# Changing a helical minibinder against an insect Ig-like domain

A tryptophan, one residue from the end of the chain, is the landmark of this site on an Ig-like domain-containing protein from Neoptera. Near it lie a loop tyrosine and several arginines, which a 91-residue minibinder faces with two helices. Everything said here about structure and binding comes from computational prediction, not measurement.

Target: MFSGVIFLTLLLGVRAEDDTSGPVFVREPPNRIDFSNTTGAVVECSAHGNPTPDIIWVRSDGTAVGDVPGLRQVLANGNLVFPPFRAEDYRQEVHAQVYVCLAKNSVGSVHSRDVNVRAGWW

Starting binder: NIFLIYFLIFLLLLEMEILRALQKQADEAMDEYVEEYQAVKNYRGSREQRERLRERYRRAKRRNAEADEAFTAQMRRVERMLEELIAAAAA

Co-folded model of the target and the binder:
Amino acid sequence: MFSGVIFLTLLLGVRAEDDTSGPVFVREPPNRIDFSNTTGAVVECSAHGNPTPDIIWVRSDGTAVGDVPGLRQVLANGNLVFPPFRAEDYRQEVHAQVYVCLAKNSVGSVHSRDVNVRAGWW
Amino acid sequence: NIFLIYFLIFLLLLEMEILRALQKQADEAMDEYVEEYQAVKNYRGSREQRERLRERYRRAKRRNAEADEAFTAQMRRVERMLEELIAAAAA
């Protein structure tokens, strides 16, 4: 009687502690993205983990990247979107920038390779 | 006048070749800037060599800014010329 209860208790305890996992990229962005101002681009980033990781975009210095109306949008799914733009709206700090995707949860965090983004006119 | 439009297309194509050259130069300058940034970021040696790497990085950063400015100016010039061509064709 007592040995069965102890054995079951140990099994349940071990299983409960093994349910979490740190982030692992599912779709890691590439080192280089070249795109035309006429088509725009979508840079995908997604990760797996328990709890489900949050996706955060940062510059190479670690500062967070936010939305710039009409030029750059961070979607709820973690993707970074560059809409088509006119030449007068080109901004180097948006359209010729090194980005990094961070995936983090309560267990840990990982960062992607550097993502060298370059818009052109073609 | 159809001959005027062909002449303006010819001029636009010449300016687009300049734009392609400036885009290539800006791309090369950005590659160097990224490379020099990584060299400084990863260096763990002497203070003297780190300062030389920082100076290289600062120069690459300046050249990148200059190349981007030239590319941006030409990109805007070509866009204005295209707009003028469209207006002329509509008249």

Each trial modifies the current lead, initially the starting binder, and is compared with it. Changed residues always belong to the binder.

## Trial 1: Asp31 to Gly

Asp31, in helix 1, forms a salt bridge with target Arg118. If it becomes Gly, binding is likely to be poorer. No reliable binding mode emerges, and the change is dropped. Glycine removes the charge and may also loosen the helix.

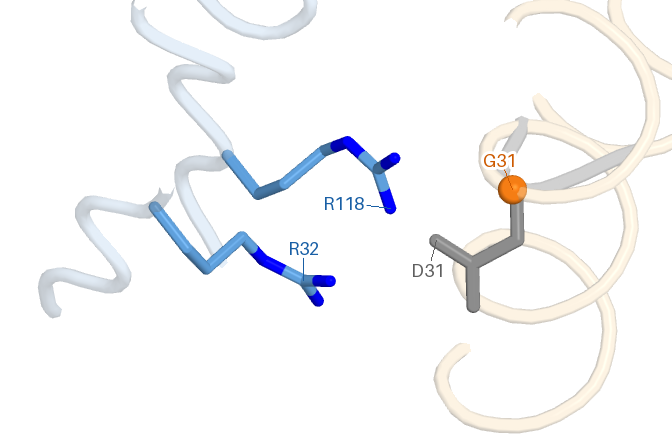
Asp31 to Gly, overlaid on the earlier pose near target Arg32 and Arg118, with the old side chain gray, the new residue orange and target residues blue. The close-ups each come from a single predicted structure, whose polar contacts are dashed; the discussion ignores those that don't recur across predictions.

## Trial 2: Leu19 to Ala, Asp68 to Thr, Glu79 to Lys, Glu83 to Ala

Leu19 touches target Trp121 and Asp68 hydrogen-bonds to target Tyr90. Both helix 2 glutamates pair with target Arg86. Predicted affinity after these changes: worsened. The binder finds no convincing position, and the set is discarded. Losing both acids beside Arg86 is one plausible cause.

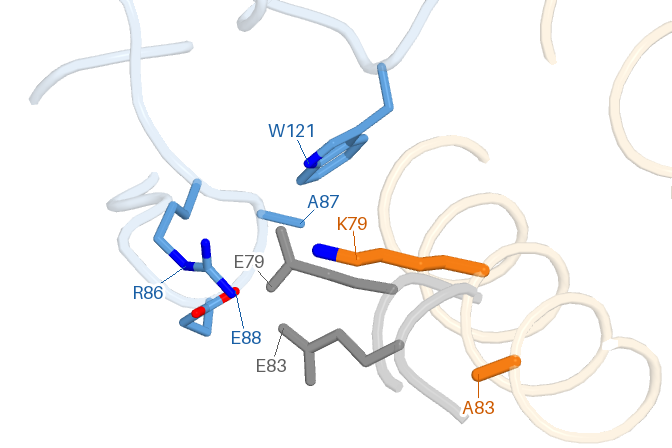
Glu79 to Lys and Glu83 to Ala near target Arg86, Ala87 and Glu88.

## Trial 3: Arg76 to Ile, Glu79 to Lys

Arg76 rests against target Ala87 and Glu88, while Glu79 holds Arg86 and the Ala87 backbone. Where both are replaced, modelled affinity slips. The docking is uncertain and neither change is kept. Lys79 may repel Arg86, though it is not tested alone.

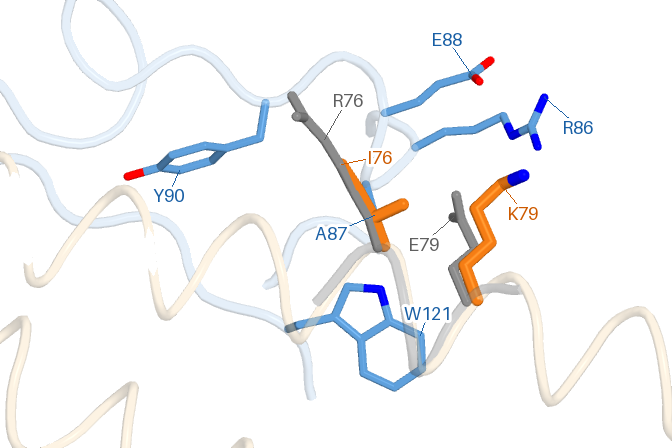
Arg76 to Ile and Glu79 to Lys, overlaid on the earlier pose near target Arg86, Ala87 and Glu88.

## Trial 4: Met30 to Gln, Glu79 to Lys, Glu83 to Leu

Met30, in helix 1, lies against target Gln97 and Arg118; the glutamates pair with Arg86. If these changes are made, binding is likely to be weaker. No dependable complex forms, so the starting binder stays. Lys79 again coincides with a setback, consistent with Arg86 preferring acidic neighbors.

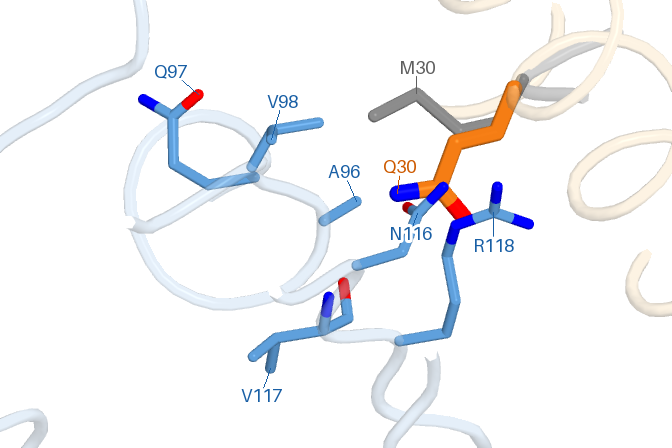
Met30 to Gln, overlaid on the earlier pose near target Gln97 and Arg118.

## Trial 5: Met30 to Phe, Glu66 to Arg, Arg76 to Val

Met30 touches target Gln97 and Arg118, Arg76 touches Ala87 and Glu88, and Glu66 has no lasting partner. Computed affinity: improved, making this the current lead.

Phe30 adds target Ala96 to its contacts, Val76 keeps only Ala87, and Arg66 remains unengaged. Binder Val34 now meets target Val98. A flat ring may cover this surface better than methionine, but the credit cannot be divided.

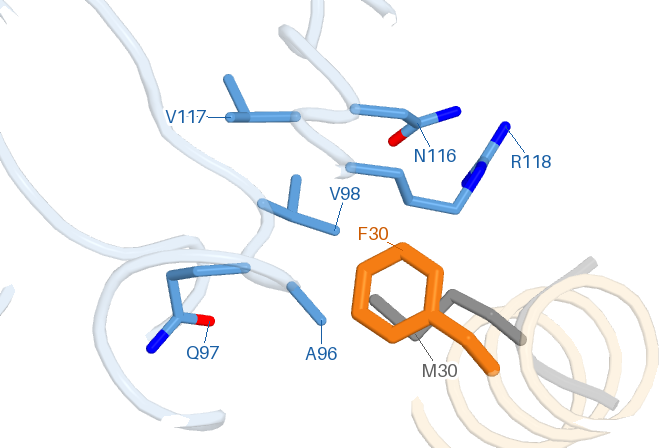
Met30 to Phe near target Ala96, Gln97 and Arg118.

## Trial 6: Phe30 to Tyr, Glu79 to Asp

Phe30 covers target Ala96, Gln97 and Arg118, while Glu79 holds Arg86 and Ala87. With both changed, expected affinity falls, and the current lead stands.

Tyr30 adds hydrogen bonds to the backbone of target Gln97 and Val117. Asp79 keeps its salt bridge but loses the Ala87 backbone bond, and binder Phe71 and Met75 lose touch with target Tyr90 and Ala87, respectively. The gains on helix 1 may come at helix 2's expense.

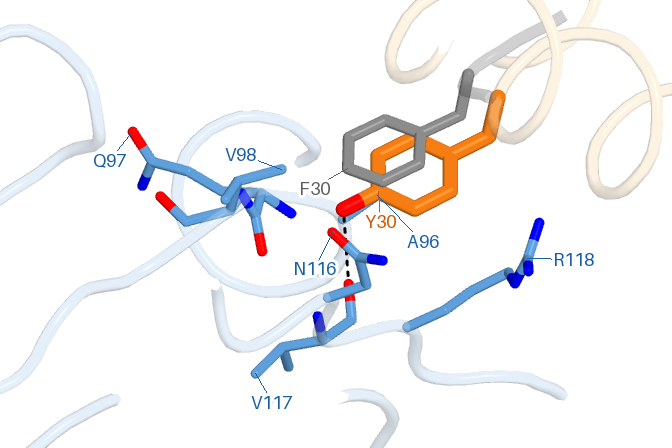
Phe30 to Tyr near target Ala96, Gln97, Val117 and Arg118.

## Trial 7: Phe71 to Trp

Phe71, in helix 2, leans against target Tyr90. If it becomes Trp, binding is likely to be better, and the change carries forward.

Trp71 reaches target Arg118 and Gly120 as well as Tyr90, so the larger ring probably fills spare room. Helix 1 also trades contacts: binder Phe30 leaves target Gln97, Val34 shifts from Val98 to Asn116, Tyr37 meets Ser60, and Gln38 bonds to Asp114.

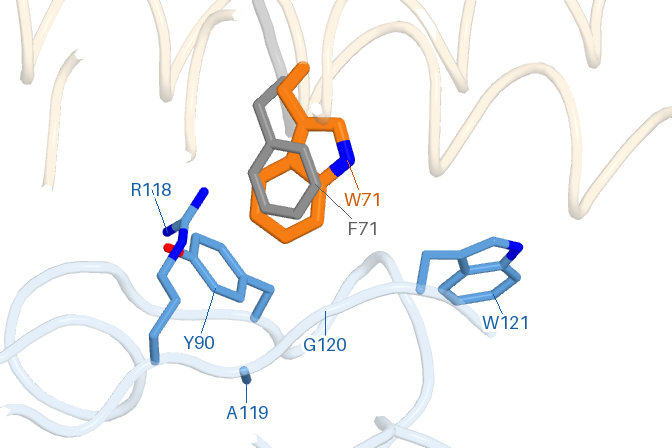
Phe71 to Trp near target Tyr90, Arg118 and Gly120.

## Trial 8: Gln38 to Glu, Trp71 to Phe, Met75 to Tyr

Gln38 hydrogen-bonds to target Asp114, Trp71 spans Tyr90 to Gly120, and Met75 sits among Ala87, Tyr90 and Trp121. Predicted affinity: greatly worsened. The binder's placement becomes unreliable and the set is rejected. Phe71 undoes the previous gain, while Glu38 may repel Asp114.

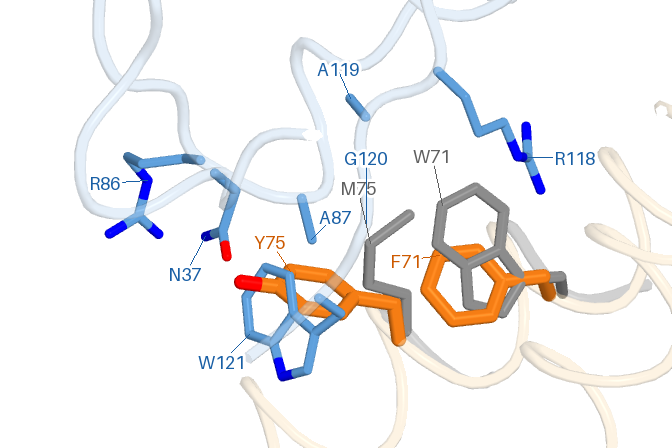
Trp71 to Phe and Met75 to Tyr, overlaid on the earlier pose near target Ala87, Arg118 and Trp121.

## Trial 9: Met75 to Arg, Glu79 to Ala

Both original residues touch target Ala87 and Trp121, and Glu79 also pairs with Arg86. Where they are replaced, modelled affinity drops sharply. With no trustworthy arrangement, the pair is abandoned. Putting a charge in a largely nonpolar patch while removing a salt bridge could explain this.

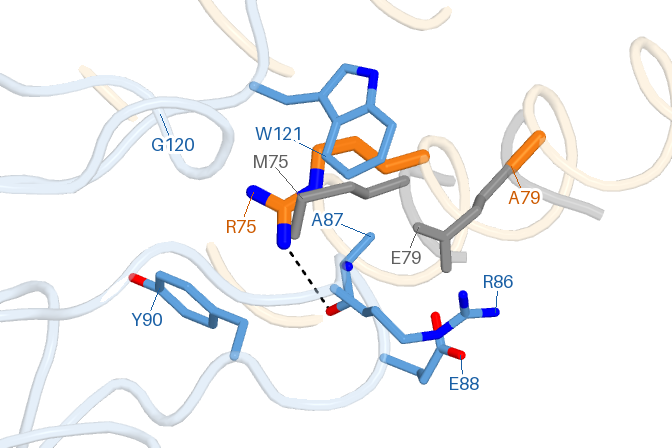
Met75 to Arg and Glu79 to Ala near target Arg86, Ala87, Tyr90 and Trp121.

## Trial 10: Asp27 to Lys, Ala65 to Leu

Asp27, in helix 1, pairs with target Arg118, and Ala65 grazes Gln92. If both are changed, binding is likely to be much poorer. The complex is poorly defined and neither change survives. Charge reversal beside Arg118 is the obvious suspect, although Leu65 may contribute.

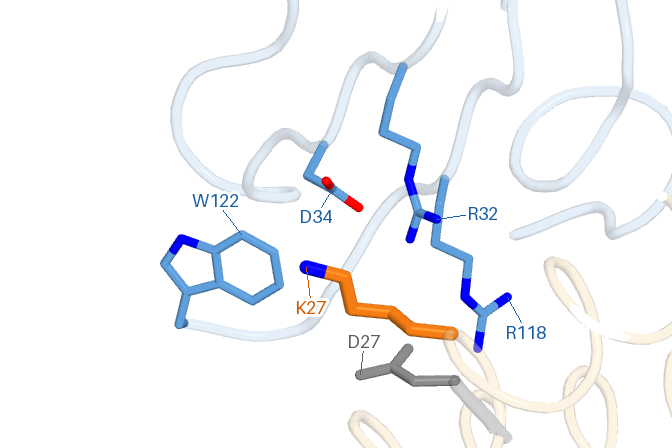
Asp27 to Lys, overlaid on the earlier pose near target Arg32, Asp34 and Arg118.

## Trial 11: Arg20 to Asp, Thr72 to Ala

Arg20, in helix 1, has no regular target partner; Thr72, in helix 2, touches target Tyr90. Computed affinity: improved, and both changes join the current lead.

Ala72 still touches Tyr90 and Asp20 stays unengaged, so the contacts do not explain the gain. Alanine's preference for helices, or extra negative charge facing an arginine-rich site, might help.

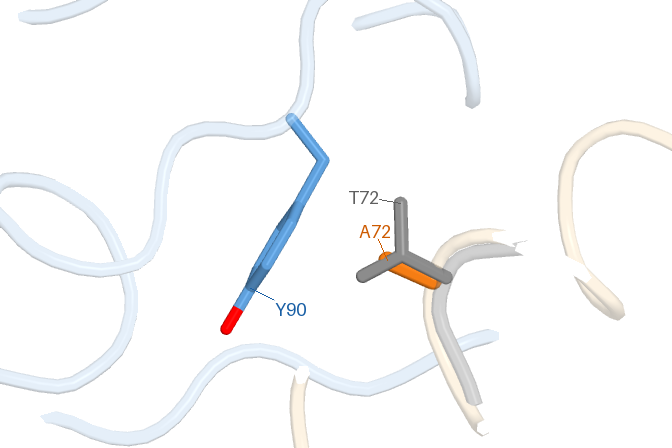
Thr72 to Ala beside target Tyr90.

## Trial 12: Val34 to Ala

Binder Val34, in helix 1, rests against target Asn116. Where it becomes Ala, expected affinity falls steeply, so valine stays.

Ala34 only brushes Asn116. Binder Tyr37 gains a backbone bond to target Ser60, while Glu79 loses its close packing with Arg86. Valine's bulk probably helps seat the helix, though the loss is large for such modest contact differences.

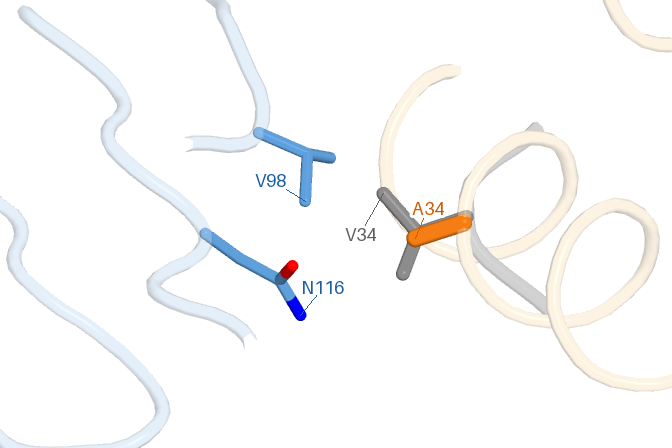
Val34 to Ala near target Val98 and Asn116.

## Trial 13: Asp27 to Gln, Gln38 to Lys, Asp68 to Val, Trp71 to Tyr

Both aspartates pair with target Arg118, which Trp71 also touches. Asp68 additionally bonds to target Tyr90, and Gln38 to Asp114. If all are changed, binding is likely to be far weaker. No credible docking remains, and the set is dropped. Stripping Arg118 of acidic partners and shrinking the adjacent ring may both matter.

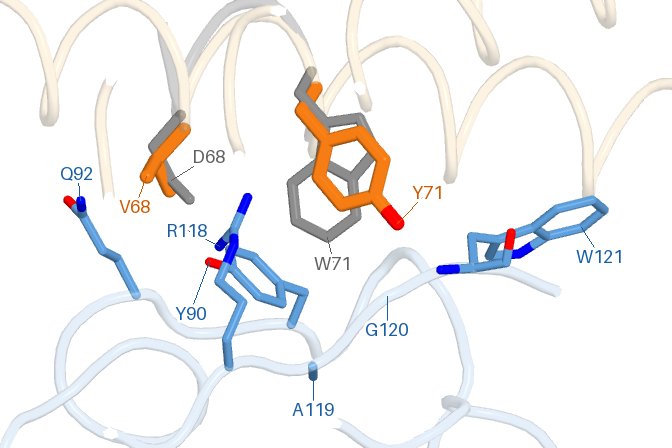
Asp68 to Val and Trp71 to Tyr, overlaid on the earlier pose near target Tyr90, Gln92 and Arg118.

## Trial 14: Gln23 to Tyr, Ala65 to Asp, Met75 to Phe, Glu83 to Asp

Gln23 bonds to the backbone of target Trp121, and Ala65 skims Gln92. Met75 touches Ala87, Tyr90 and Trp121, while Glu83 pairs with Arg86. Predicted affinity: improved, giving a new current lead.

Tyr23 hydrogen-bonds to target Arg118 and lies against Gly120 and Trp122. Asp65 bonds to Gln92, Phe75 contacts Asn37, Ala87 and Trp121, and Asp83 keeps the salt bridge. Binder Asp27 gains target Arg32 but nears the like-charged Asp34, and binder Asp68 loses Arg118. Broader aromatic coverage may help, but no change is isolated.

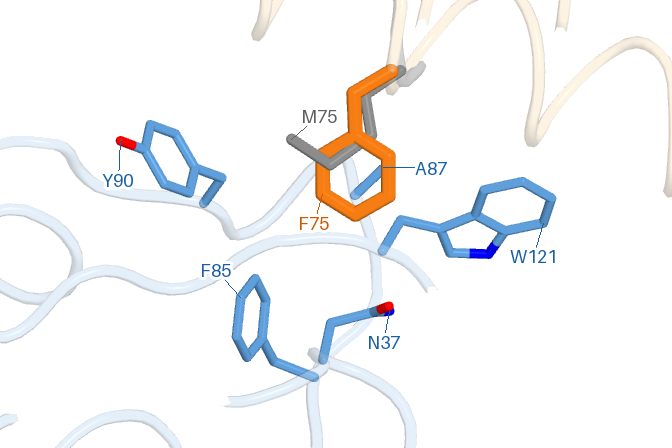
Met75 to Phe near target Asn37, Ala87 and Trp121.

## Trial 15: Glu79 to Asp

Glu79 pairs with target Arg86 and bonds to the Ala87 backbone. Where it is shortened to Asp, modelled affinity is about the same, and Glu79 stays.

Asp79 keeps the salt bridge and Ala87 contact without the backbone bond, suggesting that charge matters more than length. This casts suspicion on Tyr30 in trial 6, although the surrounding design has since changed.

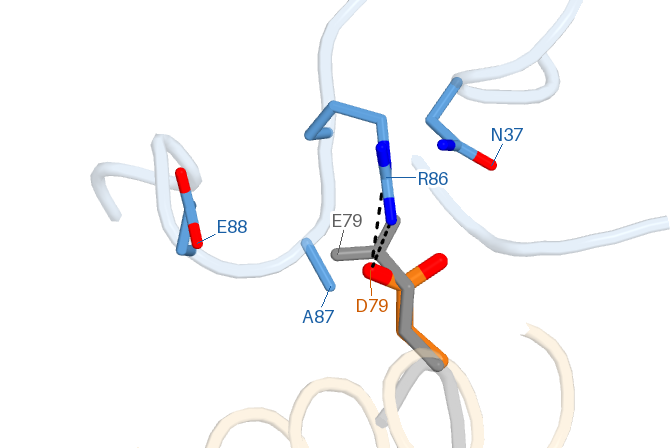
Glu79 to Asp near target Arg86 and Ala87.

## Trial 16: Tyr37 to Leu, Leu82 to Lys

Binder Tyr37, in helix 1, bonds to the backbone of target Ser60; Leu82, in helix 2, has no persistent target contact. If both are changed, binding is likely to be better, and they are kept.

Leu37 only lightly meets target Ser60 and Val98, and Lys82 stays unengaged. Farther away, binder Asp20 and Tyr23 gain contact with target Trp121, and Tyr23 bonds to the Ala119 backbone. Helix 1 may settle differently, since local contacts do not explain the gain.

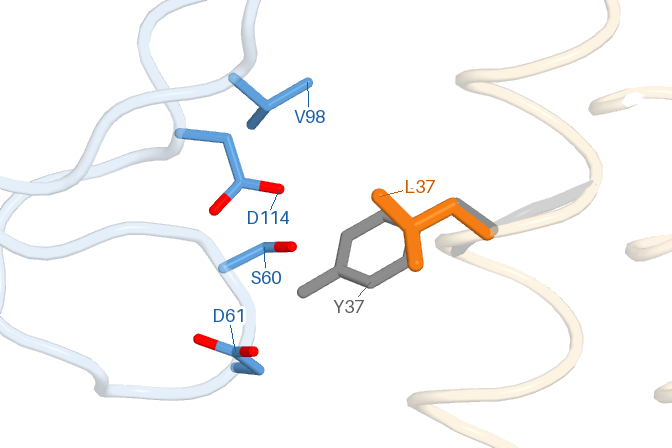
Tyr37 to Leu near target Ser60 and Val98.

## What this target wants from a binder

The design from trial 16 is the best overall, with a confidently modelled interface and predicted binding far better than at the start.

Final binder: NIFLIYFLIFLLLLEMEILDALYKQADEAFDEYVEELQAVKNYRGSREQRERLRERYRRAKRRNDRADEAWAAQFVRVERMKDELIAAAAA

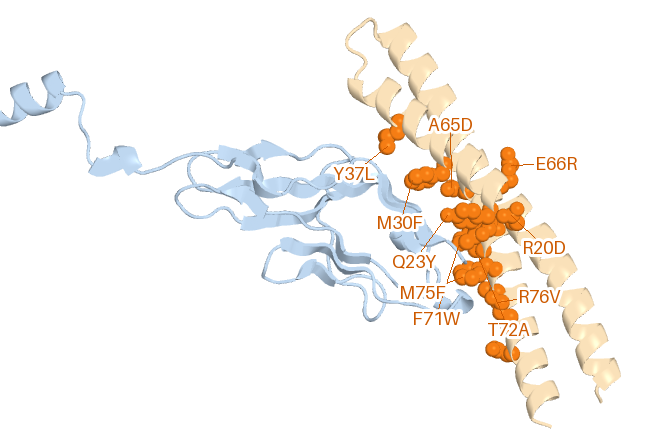
The final complex, with the target pale blue, the binder pale orange and side chains that differ from the start as orange spheres.

The predictions favor aromatic side chains at binder positions 23, 30, 71 and 75. Tyr23 and Phe30 lie against target Arg118, while Trp71 and Phe75 meet target Trp121, as do Leu19 and Tyr23. Single changes support Trp over Phe at 71 and Val over Ala at 34; the other rings arrived in groups. Small nonpolar residues at 72 and 76 suit target Tyr90 and Ala87.

Around these, the predictions favor acids. Binder Asp27 pairs with target Arg32 and Arg118, Asp31 with Arg32, and Asp83 with Arg86. Position 79 accepts Glu or Asp, although Glu79 finally touches only Ala87. Binder Asp65 and Asp68 hydrogen-bond to target Gln92 and Tyr90, respectively, and binder Lys41 complements target Asp114.

The predictions argue against Gly at 31 and Ala at 34. More tentatively, since these came in combinations, they disfavor positive charge at 27, 75 or 79, smaller rings at 71, and Tyr at 30, whose added hydrogen bonds came with poorer predicted binding.